Antibody Fv variants against a Bacteroides faecis DUF4099 protein

The target is the DUF4099 domain-containing protein from Bacteroides faecis: MNTVRFELIELPYPTLARFGLTQEMIEDLPMRVLDEICDGRHSPVLPVRVRDEKGELIESRSRFALVRRDDGRPDVVFYPVLESSPLERYV

The starting antibody Fv, numbered sequentially along each chain: VH: QVQLVETGGGLVQPGGSLRLSCEASEITISKSIMTWVRQAPGKGLEWVSLIFRNGMTLLSDSLKGRFTVSRDNSKNTMNLEMNSLRAGDTAVYYCARPQSFKSSYIGVWGQGTTVTVSS VL: AIQLTQSPSSLSASVGDRVTITCQATHDIGGYLNWYQQKPGKAPKLLIYDASKLHTGVPSRFSGSGFGTTFTFTISSLQPEDIATYFCHQALSLDSIFGPGTKVEIK

The predicted pose of the binder on its target:
């Protein structure tokens, strides 16, 4: 449970965009989903883009949550959704 | 006037494949969230997939691994690749444009294309 | 996941009758519920959005109300052209969830 609320304008859009979660896409989410994200709760499962070991862009699935750094800046933690692998347990 | 037209439906045997296309007129498909929705005979509507404006996609969990959605911006089309088809995939397939998730309604629907999977 | 139910599953009424259909959601969805009309062989048509707002060009005999988990759709005076199946629709989640539909016929 997170007691620190985020304002939509302060979201770390550059970091999110590196994973394919553009500001346009985030702003398109349902208002109730945005409200939960801004309360620090987990996002729904979203498509993300990540680079593999060879630098190739691959599509994956993940949730995220907003957190505060020690200096108060907003940051993001990702919770990948993986099939049949050890990492699937993070969901 | 805005129109969505689905093509590619037909009769197919179980295990077969089909590719559906949705062609848009009077709108630019890449500037909208787009969705596929299906309706089995005598049944309700079932969400299949969506494609975000940035090109990323989601599919219904039950269809992941068998279906793929894509968009060809140069042809102003959205496509649904359907593989390993089953009798339960028999339905009319609609492409549709939601206004946005914020407005929470689907304002533009195609006429549908029928997929029949018979044993 | 959020599920929607509708009641009744079908009904018959006379021209001029008031018709009421109920949609129930398993989770609180606020006011994010829409109603569609679907005539045989045709695609759905939006009638009501955000529980109670009438879509452009839709006759005023159609109305909706509700909030949270229980929603109603009303045709104040049934007309012959209103023979159709009516669906509720929740688009709060990324996967659009539809009700099973209510078939409306004329006696």
């Amino acid at each position: 449970m997170n007691t620190v609320r985020f304002e939509l304008i302060e979201l770390p859009y550059p970091t999110l965009a590196r994973f394919g979660l553009t500001q346009e896409m985030i702003e398109d989410l349902p208002m109730r989903v945005l409200d939960e994200i801004c309360d620090g709760r987990h996002s729904p499962v979203l498509p993300v883009r990540v680079r593999d070991e060879k630098g190739e862009l691959i599509e994956s699935r993940s949730r995220f949550a907003l957190v505060r750094r020690d200096d108060g800046r907003p940051d993001v933690v990702f919770y990948p959704v993986l099939e049949s692998s050890p990492l699937e347990r993070y969901v | 006037q805005v129109q969505l037209v689905e093509t590619g439906g037909g009769l197919v045997q179980p295990g077969g494949s089909l590719r559906l296309s949705c062609e848009a007129s009077e709108i630019t498909i890449s500037k909208s969230i787009m969705t596929w929705v299906r309706q089995a005979p005598g049944k309700g509507l079932e969400w299949v997939s969506l494609i975000f404006r940035n090109g990323m996609t989601l599919l219904s969990d039950s269809l992941k691994g068998r279906f793929t959605v894509s968009r060809d911006n140069s042809k102003n089309t959205m496509n649904l690749e359907m593989n390993s088809l089953r009798a339960g995939d028999t339905a009319v397939y609609y492409c549709a444009r939601p206004q946005s998730f914020k407005s929470s309604y689907i304002g533009v629907w195609g006429q549908g294309t029928t997929v029949t999977v018979s044993s | 996941a959020i599920q929607l139910t509708q009641s009744p599953s079908s009904l018959s009424a006379s021209v001029g009758d008031r018709v009421t259909i109920t949609c129930q959601a398993t989770h609180d969805i606020g006011g994010y519920l829409n109603w569609y009309q679907q005539k045989p062989g045709k695609a759905p048509k939006l009638l009501i959005y955000d529980a109670s707002k009438l879509h452009t060009g839709v006759p005023s005999r159609f109305s909706g109300s509700g909030f949270g988990t229980t929603f109603t759709f009303t045709i104040s005076s049934l007309q012959p052209e209103d023979i159709a199946t009516y669906f509720c629709h929740q688009a709060l989640s990324l996967d659009s969830i539809f009700g099973p539909g209510t078939k409306v016929e004329i006696k």

All structures and binding effects described here are predicted by computation, and none has been measured.

The first variant combines H:N54G, H:M56S and L:L94R (H: marks the heavy chain, L: the light chain, and target residues have no prefix). It is expected to hurt binding badly. In the starting design, H:N54 hydrogen-bonds to the G20 backbone, H:M56 lies across G20, P47, V48 and R49, and L:L94 rests against L29 and P44. The variant has no reliable bound structure. Shortening the heavy-chain residues and putting a charge against nonpolar ones could both contribute.

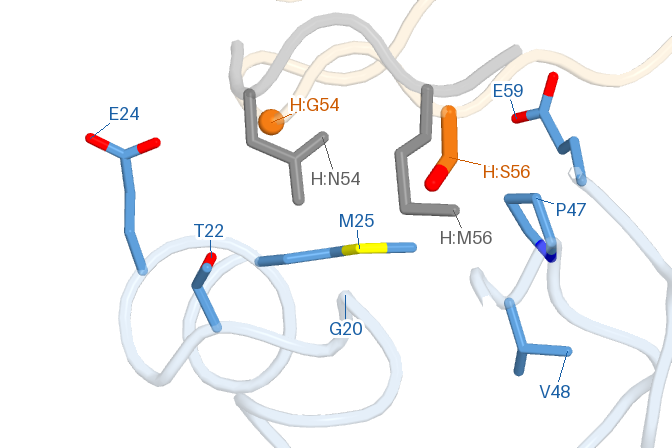
H:M56S and H:N54G, laid onto the earlier design's pose near G20, M25 and P47, with old side chains gray, new ones orange and target residues blue. Only one of the repeated predictions is pictured each time, with dashes for its possible hydrogen bonds; a bond that most other predictions lack is treated as absent in the text.

L:L92P, also made from the starting design, is expected to make little difference. Leucine at this CDR-L3 position leans on R32, and proline does the same, while H:K64 gains contact with R61. The contact with R32 apparently does not require leucine. The mutation is not kept.

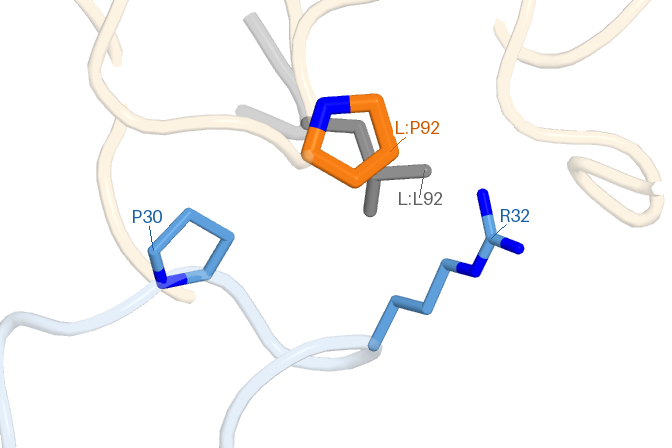
L:L92P beside target P30 and R32.

With H:F52L in CDR-H2, the change is expected to hurt severely. The phenylalanine ring sits against M25 and P47, and with leucine the antibody cannot be placed confidently. Leucine is still hydrophobic, so the ring's size or flat face probably matters, as it often does against proline.

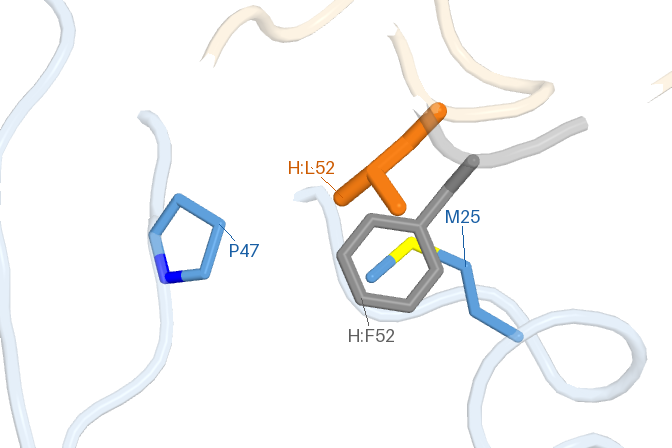
H:F52L with target M25 and P47.

H:K102A, in CDR-H3, is expected to hurt. Neither the lysine nor the alanine holds a steady contact with the target, so the contacts do not explain this loss.

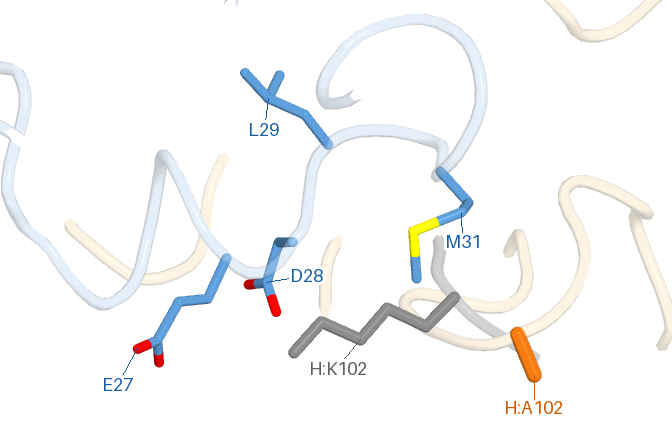
H:K102A with target E27, D28, L29 and M31.

The single mutation H:M56R is expected to hurt a great deal. Arginine stays in methionine's patch, hydrogen-bonding to the G20 and P47 backbones and forming a salt bridge with E59. However, it brings a positive charge close to R49, and H:N54 loses its bond to G20. The new polar contacts seem not to repay the repulsion and the cost of taking a charged group out of water.

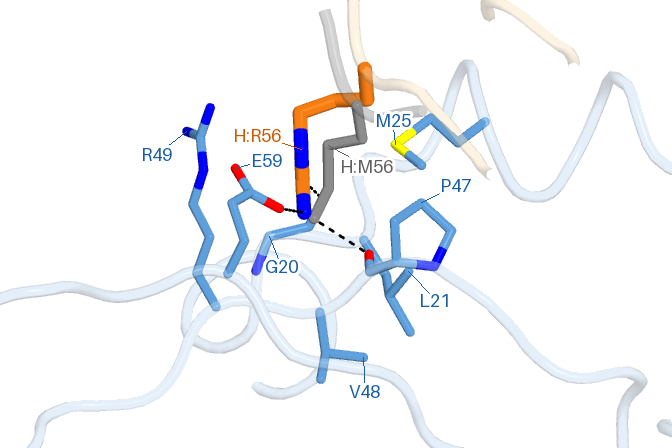
H:M56R among target G20, M25, P47, R49 and E59.

Together, H:K102G, L:Y32F and L:L92R are expected to hurt. The glycine only grazes M31, and the ring at light position 32 goes from brushing M31 to resting on R32. L:R92 exchanges leucine's contact with R32 for a salt bridge with E36, and L:L94 loses P44. Removing H:K102 may contribute, given the alanine result, but this variant cannot separate the causes.

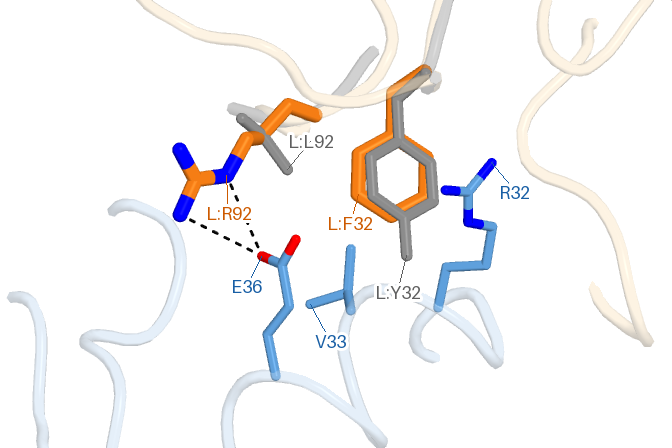
L:L92R and L:Y32F near R32, V33 and E36, with the old binder laid onto the new pose.

The next variant carries H:F101Y, L:D28K and L:Y32R, and is expected to hurt. H:F101 covers target D28, L29 and P30, whereas tyrosine lies against E27. Reversing the charge of L:D28 removes its salt bridge with R32, and L:R32 makes only faint contact with target M31 and R32. L:L94 again loses P44. Making CDR-L1 more positive beside a target arginine is a plausible part of the cost.

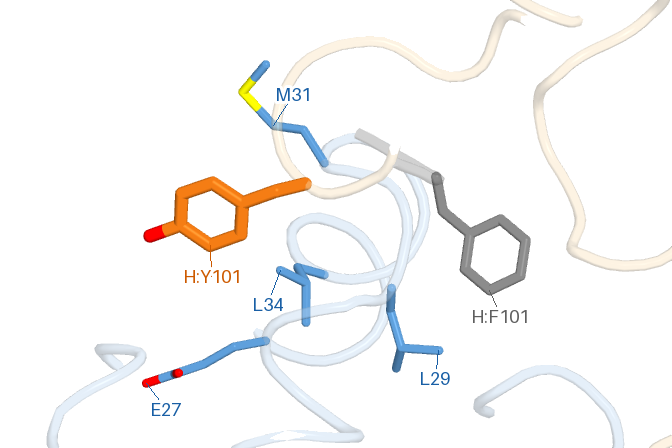
H:F101Y near E27, L29 and M31, with the old binder laid onto the new pose.

H:G55E is expected to leave binding about the same. Glycine has no steady partner, and glutamate only just reaches E59, which suggests a position at the rim with room for a side chain. The starting design remains the best design so far.

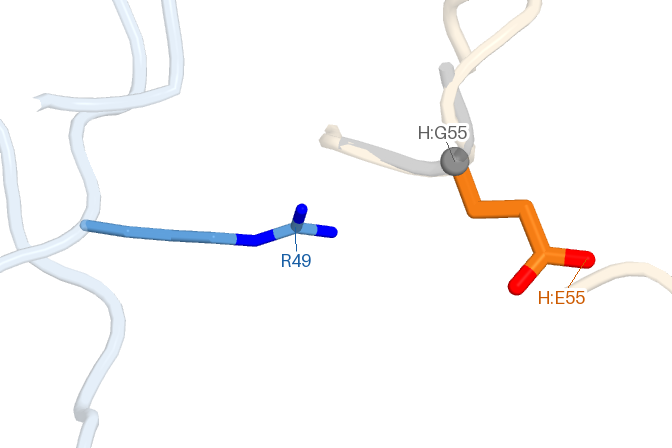
H:G55E with target R49.

The combination of H:T57S, H:P98V and H:F101S is expected to help, and becomes the best design so far. The mutated residues themselves touch little: H:S57 skims P47 and E59 as threonine does, heavy position 98 still has no steady contact, and H:S101 only brushes D28 and L29. The gains lie elsewhere. H:M56 reaches M25, and L:Y32 settles against P30 and hydrogen-bonds to the M31 backbone, although L:L94 loses P44. Removing the bulky ring may let the target sit closer to CDR-L1, but no single mutation can be credited. All three are carried forward.

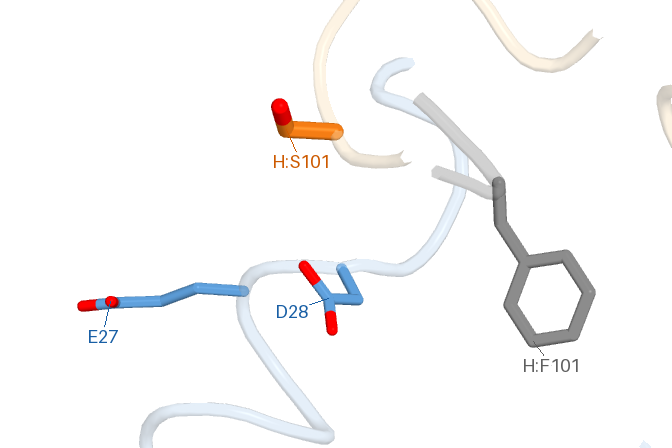
H:F101S near E27 and D28, with the old binder laid onto the new pose.

On this new background, H:I33K, H:R53N and H:S100H together are expected to hurt. Lysine replaces isoleucine's packing against D28 with a salt bridge and a bond to its backbone, and histidine also hydrogen-bonds to D28. Asparagine keeps contact with E24 but gives up arginine's salt bridge with D28. H:M56 trades M25 for E59, H:N54 loses a hydrogen bond to T22, and H:K64 loses a salt bridge with E83. The new bonds around D28 seem not to offset these losses.

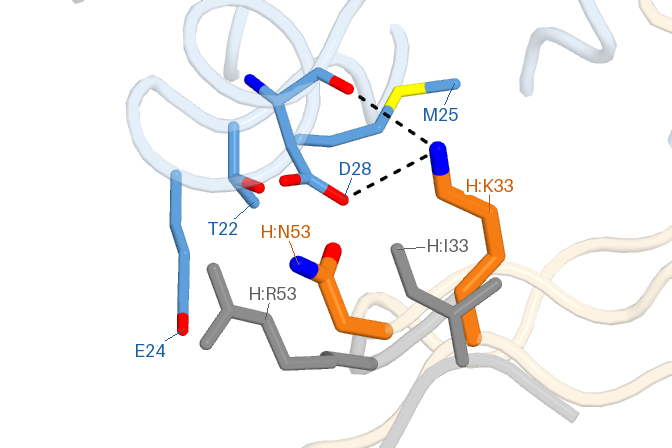
H:R53N and H:I33K with target T22, E24, M25 and D28.

A variant with H:F52E, H:L58V and L:G30Q is expected to hurt greatly. In the best design so far, H:F52 meets M25 and P47, H:L58 meets P47 and R61, and L:G30 grazes R32. The new contacts are too uncertain to describe. A carboxylate in place of the ring is a likely cause, since even leucine is poorly tolerated there, though the other mutations may add to it.

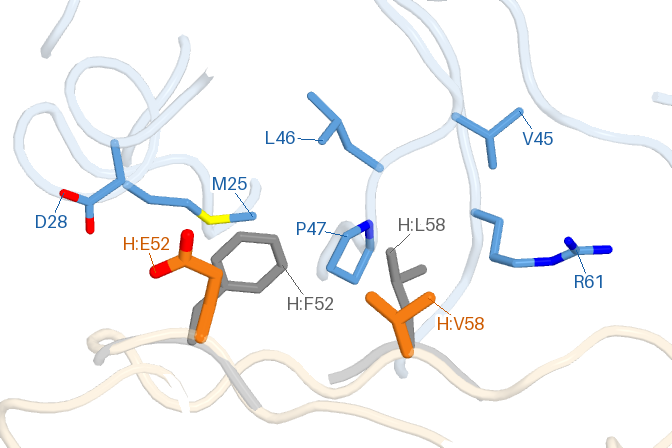
H:F52E and H:L58V, laid onto the earlier design's pose near M25, P47 and R61.

H:M56D alone is expected to hurt sharply. Methionine now spans G20, M25, P47, V48 and R49, and aspartate yields no dependable complex. With both arginine and aspartate strongly disfavored, this patch appears to want a flexible, nonpolar side chain, despite the charged residues nearby.

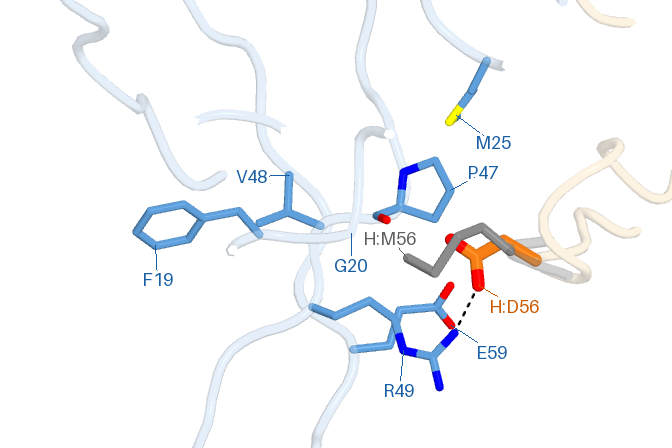
H:M56D among target G20, M25, P47, V48 and R49.

Combining H:I33S, H:F52Q and H:R53N is expected to hurt heavily. It replaces the isoleucine against D28, the ring against M25 and P47, and the arginine that lies along E24 and pairs with D28. No trustworthy binding arrangement emerges. Neutral polar side chains presumably supply neither the hydrophobic surface nor the positive charge that these sites favor.

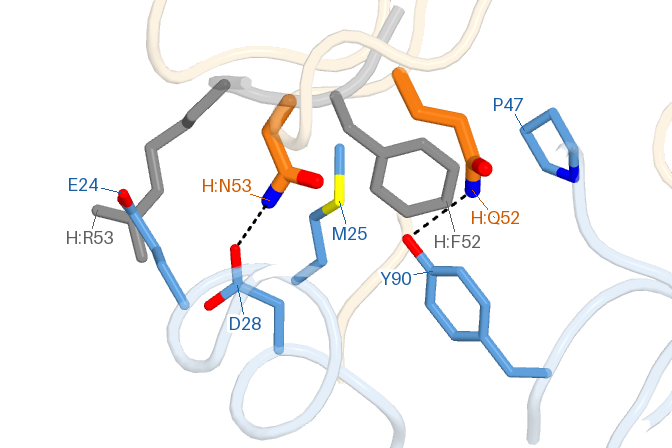
H:F52Q and H:R53N with target E24, M25, D28 and P47.

H:F52L, now made in the design carrying the three retained mutations, is again expected to hurt severely. Without the ring against M25 and P47, the antibody's placement is uncertain. The same result on both backgrounds suggests that the added contacts elsewhere do not relieve the dependence on phenylalanine.

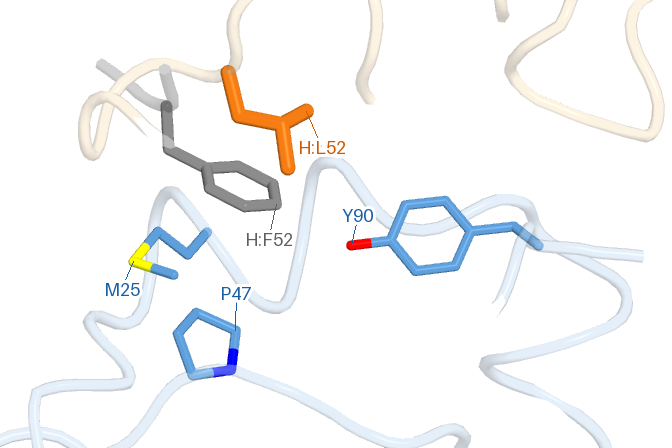
H:F52L with target M25, P47 and Y90.

H:R53V, H:L58S and L:Y32V, taken together, are expected to hurt badly. They remove the arginine paired with D28, the leucine against P47 and R61, and a tyrosine that contacts P30 and R32 while hydrogen-bonding to the M31 and R32 backbones. The variant cannot be positioned reliably. Shrinking side chains across both chains probably removes too much support at once.

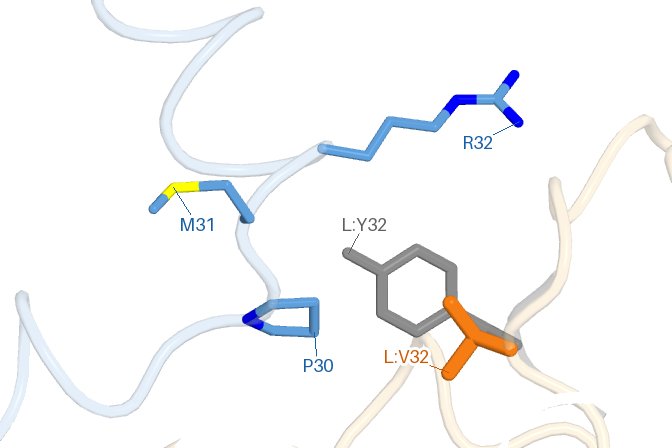
L:Y32V, laid onto the earlier design's pose near P30, M31 and R32.

The aromatic set H:F52Y, H:M56F and L:D28W is expected to hurt by a wide margin. The original heavy-chain residues share M25 and P47, so an added hydroxyl and a rigid ring may crowd that patch. Tryptophan also cannot reproduce the salt bridge from L:D28 to R32. Without a convincing model of this complex, these explanations remain tentative.

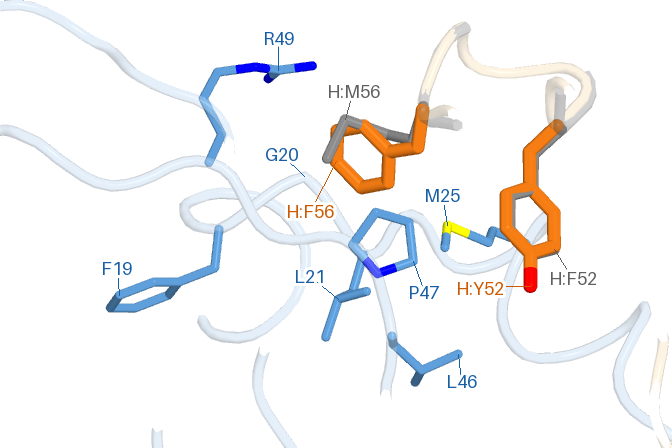
H:M56F and H:F52Y, laid onto the earlier design's pose near G20, M25, P47 and R49.

L:L92D is expected neither to help nor to hurt appreciably. Leucine touches R32 and V33, whereas aspartate forms salt bridges with R32 and R89. H:F52 gains L29 and L:L94 gains P30, but L:Y32 loses P30 and its bonds to the M31 and R32 backbones. The gains and losses appear to cancel, and leucine stays.

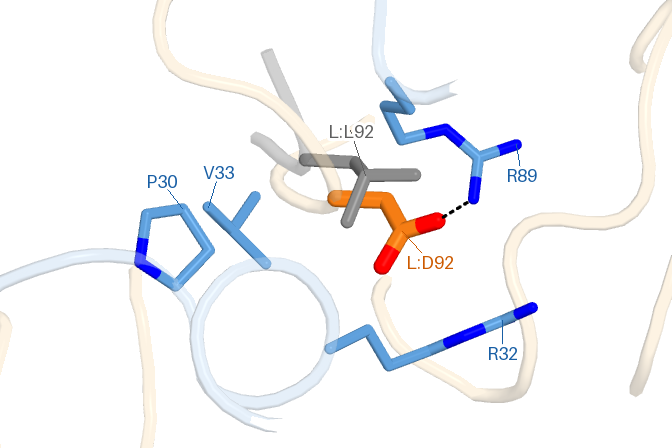
L:L92D with target P30, R32, V33 and R89.

H:S100T, in CDR-H3, is expected to help, and it is kept. Serine makes only light contact with D28, while threonine hydrogen-bonds to its backbone. Neighboring H:S101 gains a bond to the E27 backbone and a backbone-to-backbone bond with D28, and H:L58 gains contact with L46. Threonine keeps the hydroxyl and adds a methyl branch, which may steady the loop in a shape suited to the target's main chain.

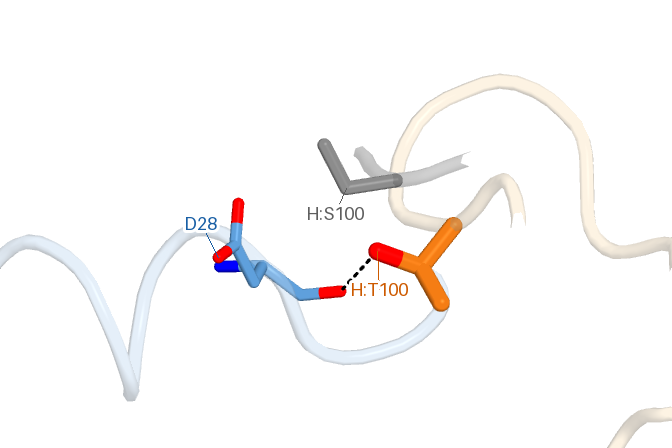
H:S100T beside target D28.

The best design overall carries H:T57S, H:P98V, H:S100T and H:F101S, and is predicted to bind far better than the start, with a confidently modelled interface: VH: QVQLVETGGGLVQPGGSLRLSCEASEITISKSIMTWVRQAPGKGLEWVSLIFRNGMSLLSDSLKGRFTVSRDNSKNTMNLEMNSLRAGDTAVYYCARVQTSKSSYIGVWGQGTTVTVSS VL: AIQLTQSPSSLSASVGDRVTITCQATHDIGGYLNWYQQKPGKAPKLLIYDASKLHTGVPSRFSGSGFGTTFTFTISSLQPEDIATYFCHQALSLDSIFGPGTKVEIK

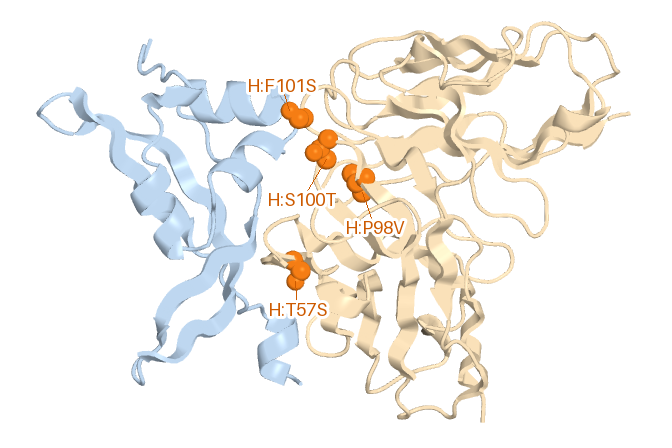
The whole final complex, with the target pale blue, the binder pale orange and side chains that differ from the start as orange spheres.

The predictions most clearly favor well-fitted nonpolar side chains over M25 and P47: phenylalanine at H:F52 and methionine at H:M56, with H:L58 alongside on L46 and P47. They disfavor leucine in place of that ring and either charge in place of that methionine. Nearby, H:N54 hydrogen-bonds to G20 and T22, and H:R53 supplies a positive charge for E24 and D28, although both are varied only in combinations.

Along the target's E27 to M31 stretch, the favored design uses the small hydroxyl-bearing H:T100 and H:S101 to bond to the backbone, with H:I33 against D28 and L:L94 against L29. Around R32, it keeps the acidic L:D28 and the aromatic, hydrogen-bonding L:Y32. The framework adds salt bridges from H:D61 to R61 and from H:K64 to E83.

There is some freedom at L:L92, which accepts proline or aspartate, and at H:G55, which accepts glutamate. The predictions favor keeping H:K102, for reasons the contacts do not show. Every variant adding positive charge to the light-chain loops is expected to hurt, though none isolates that effect. Finally, the predictions give no reward for new salt bridges that come at the expense of existing packing and hydrogen bonds.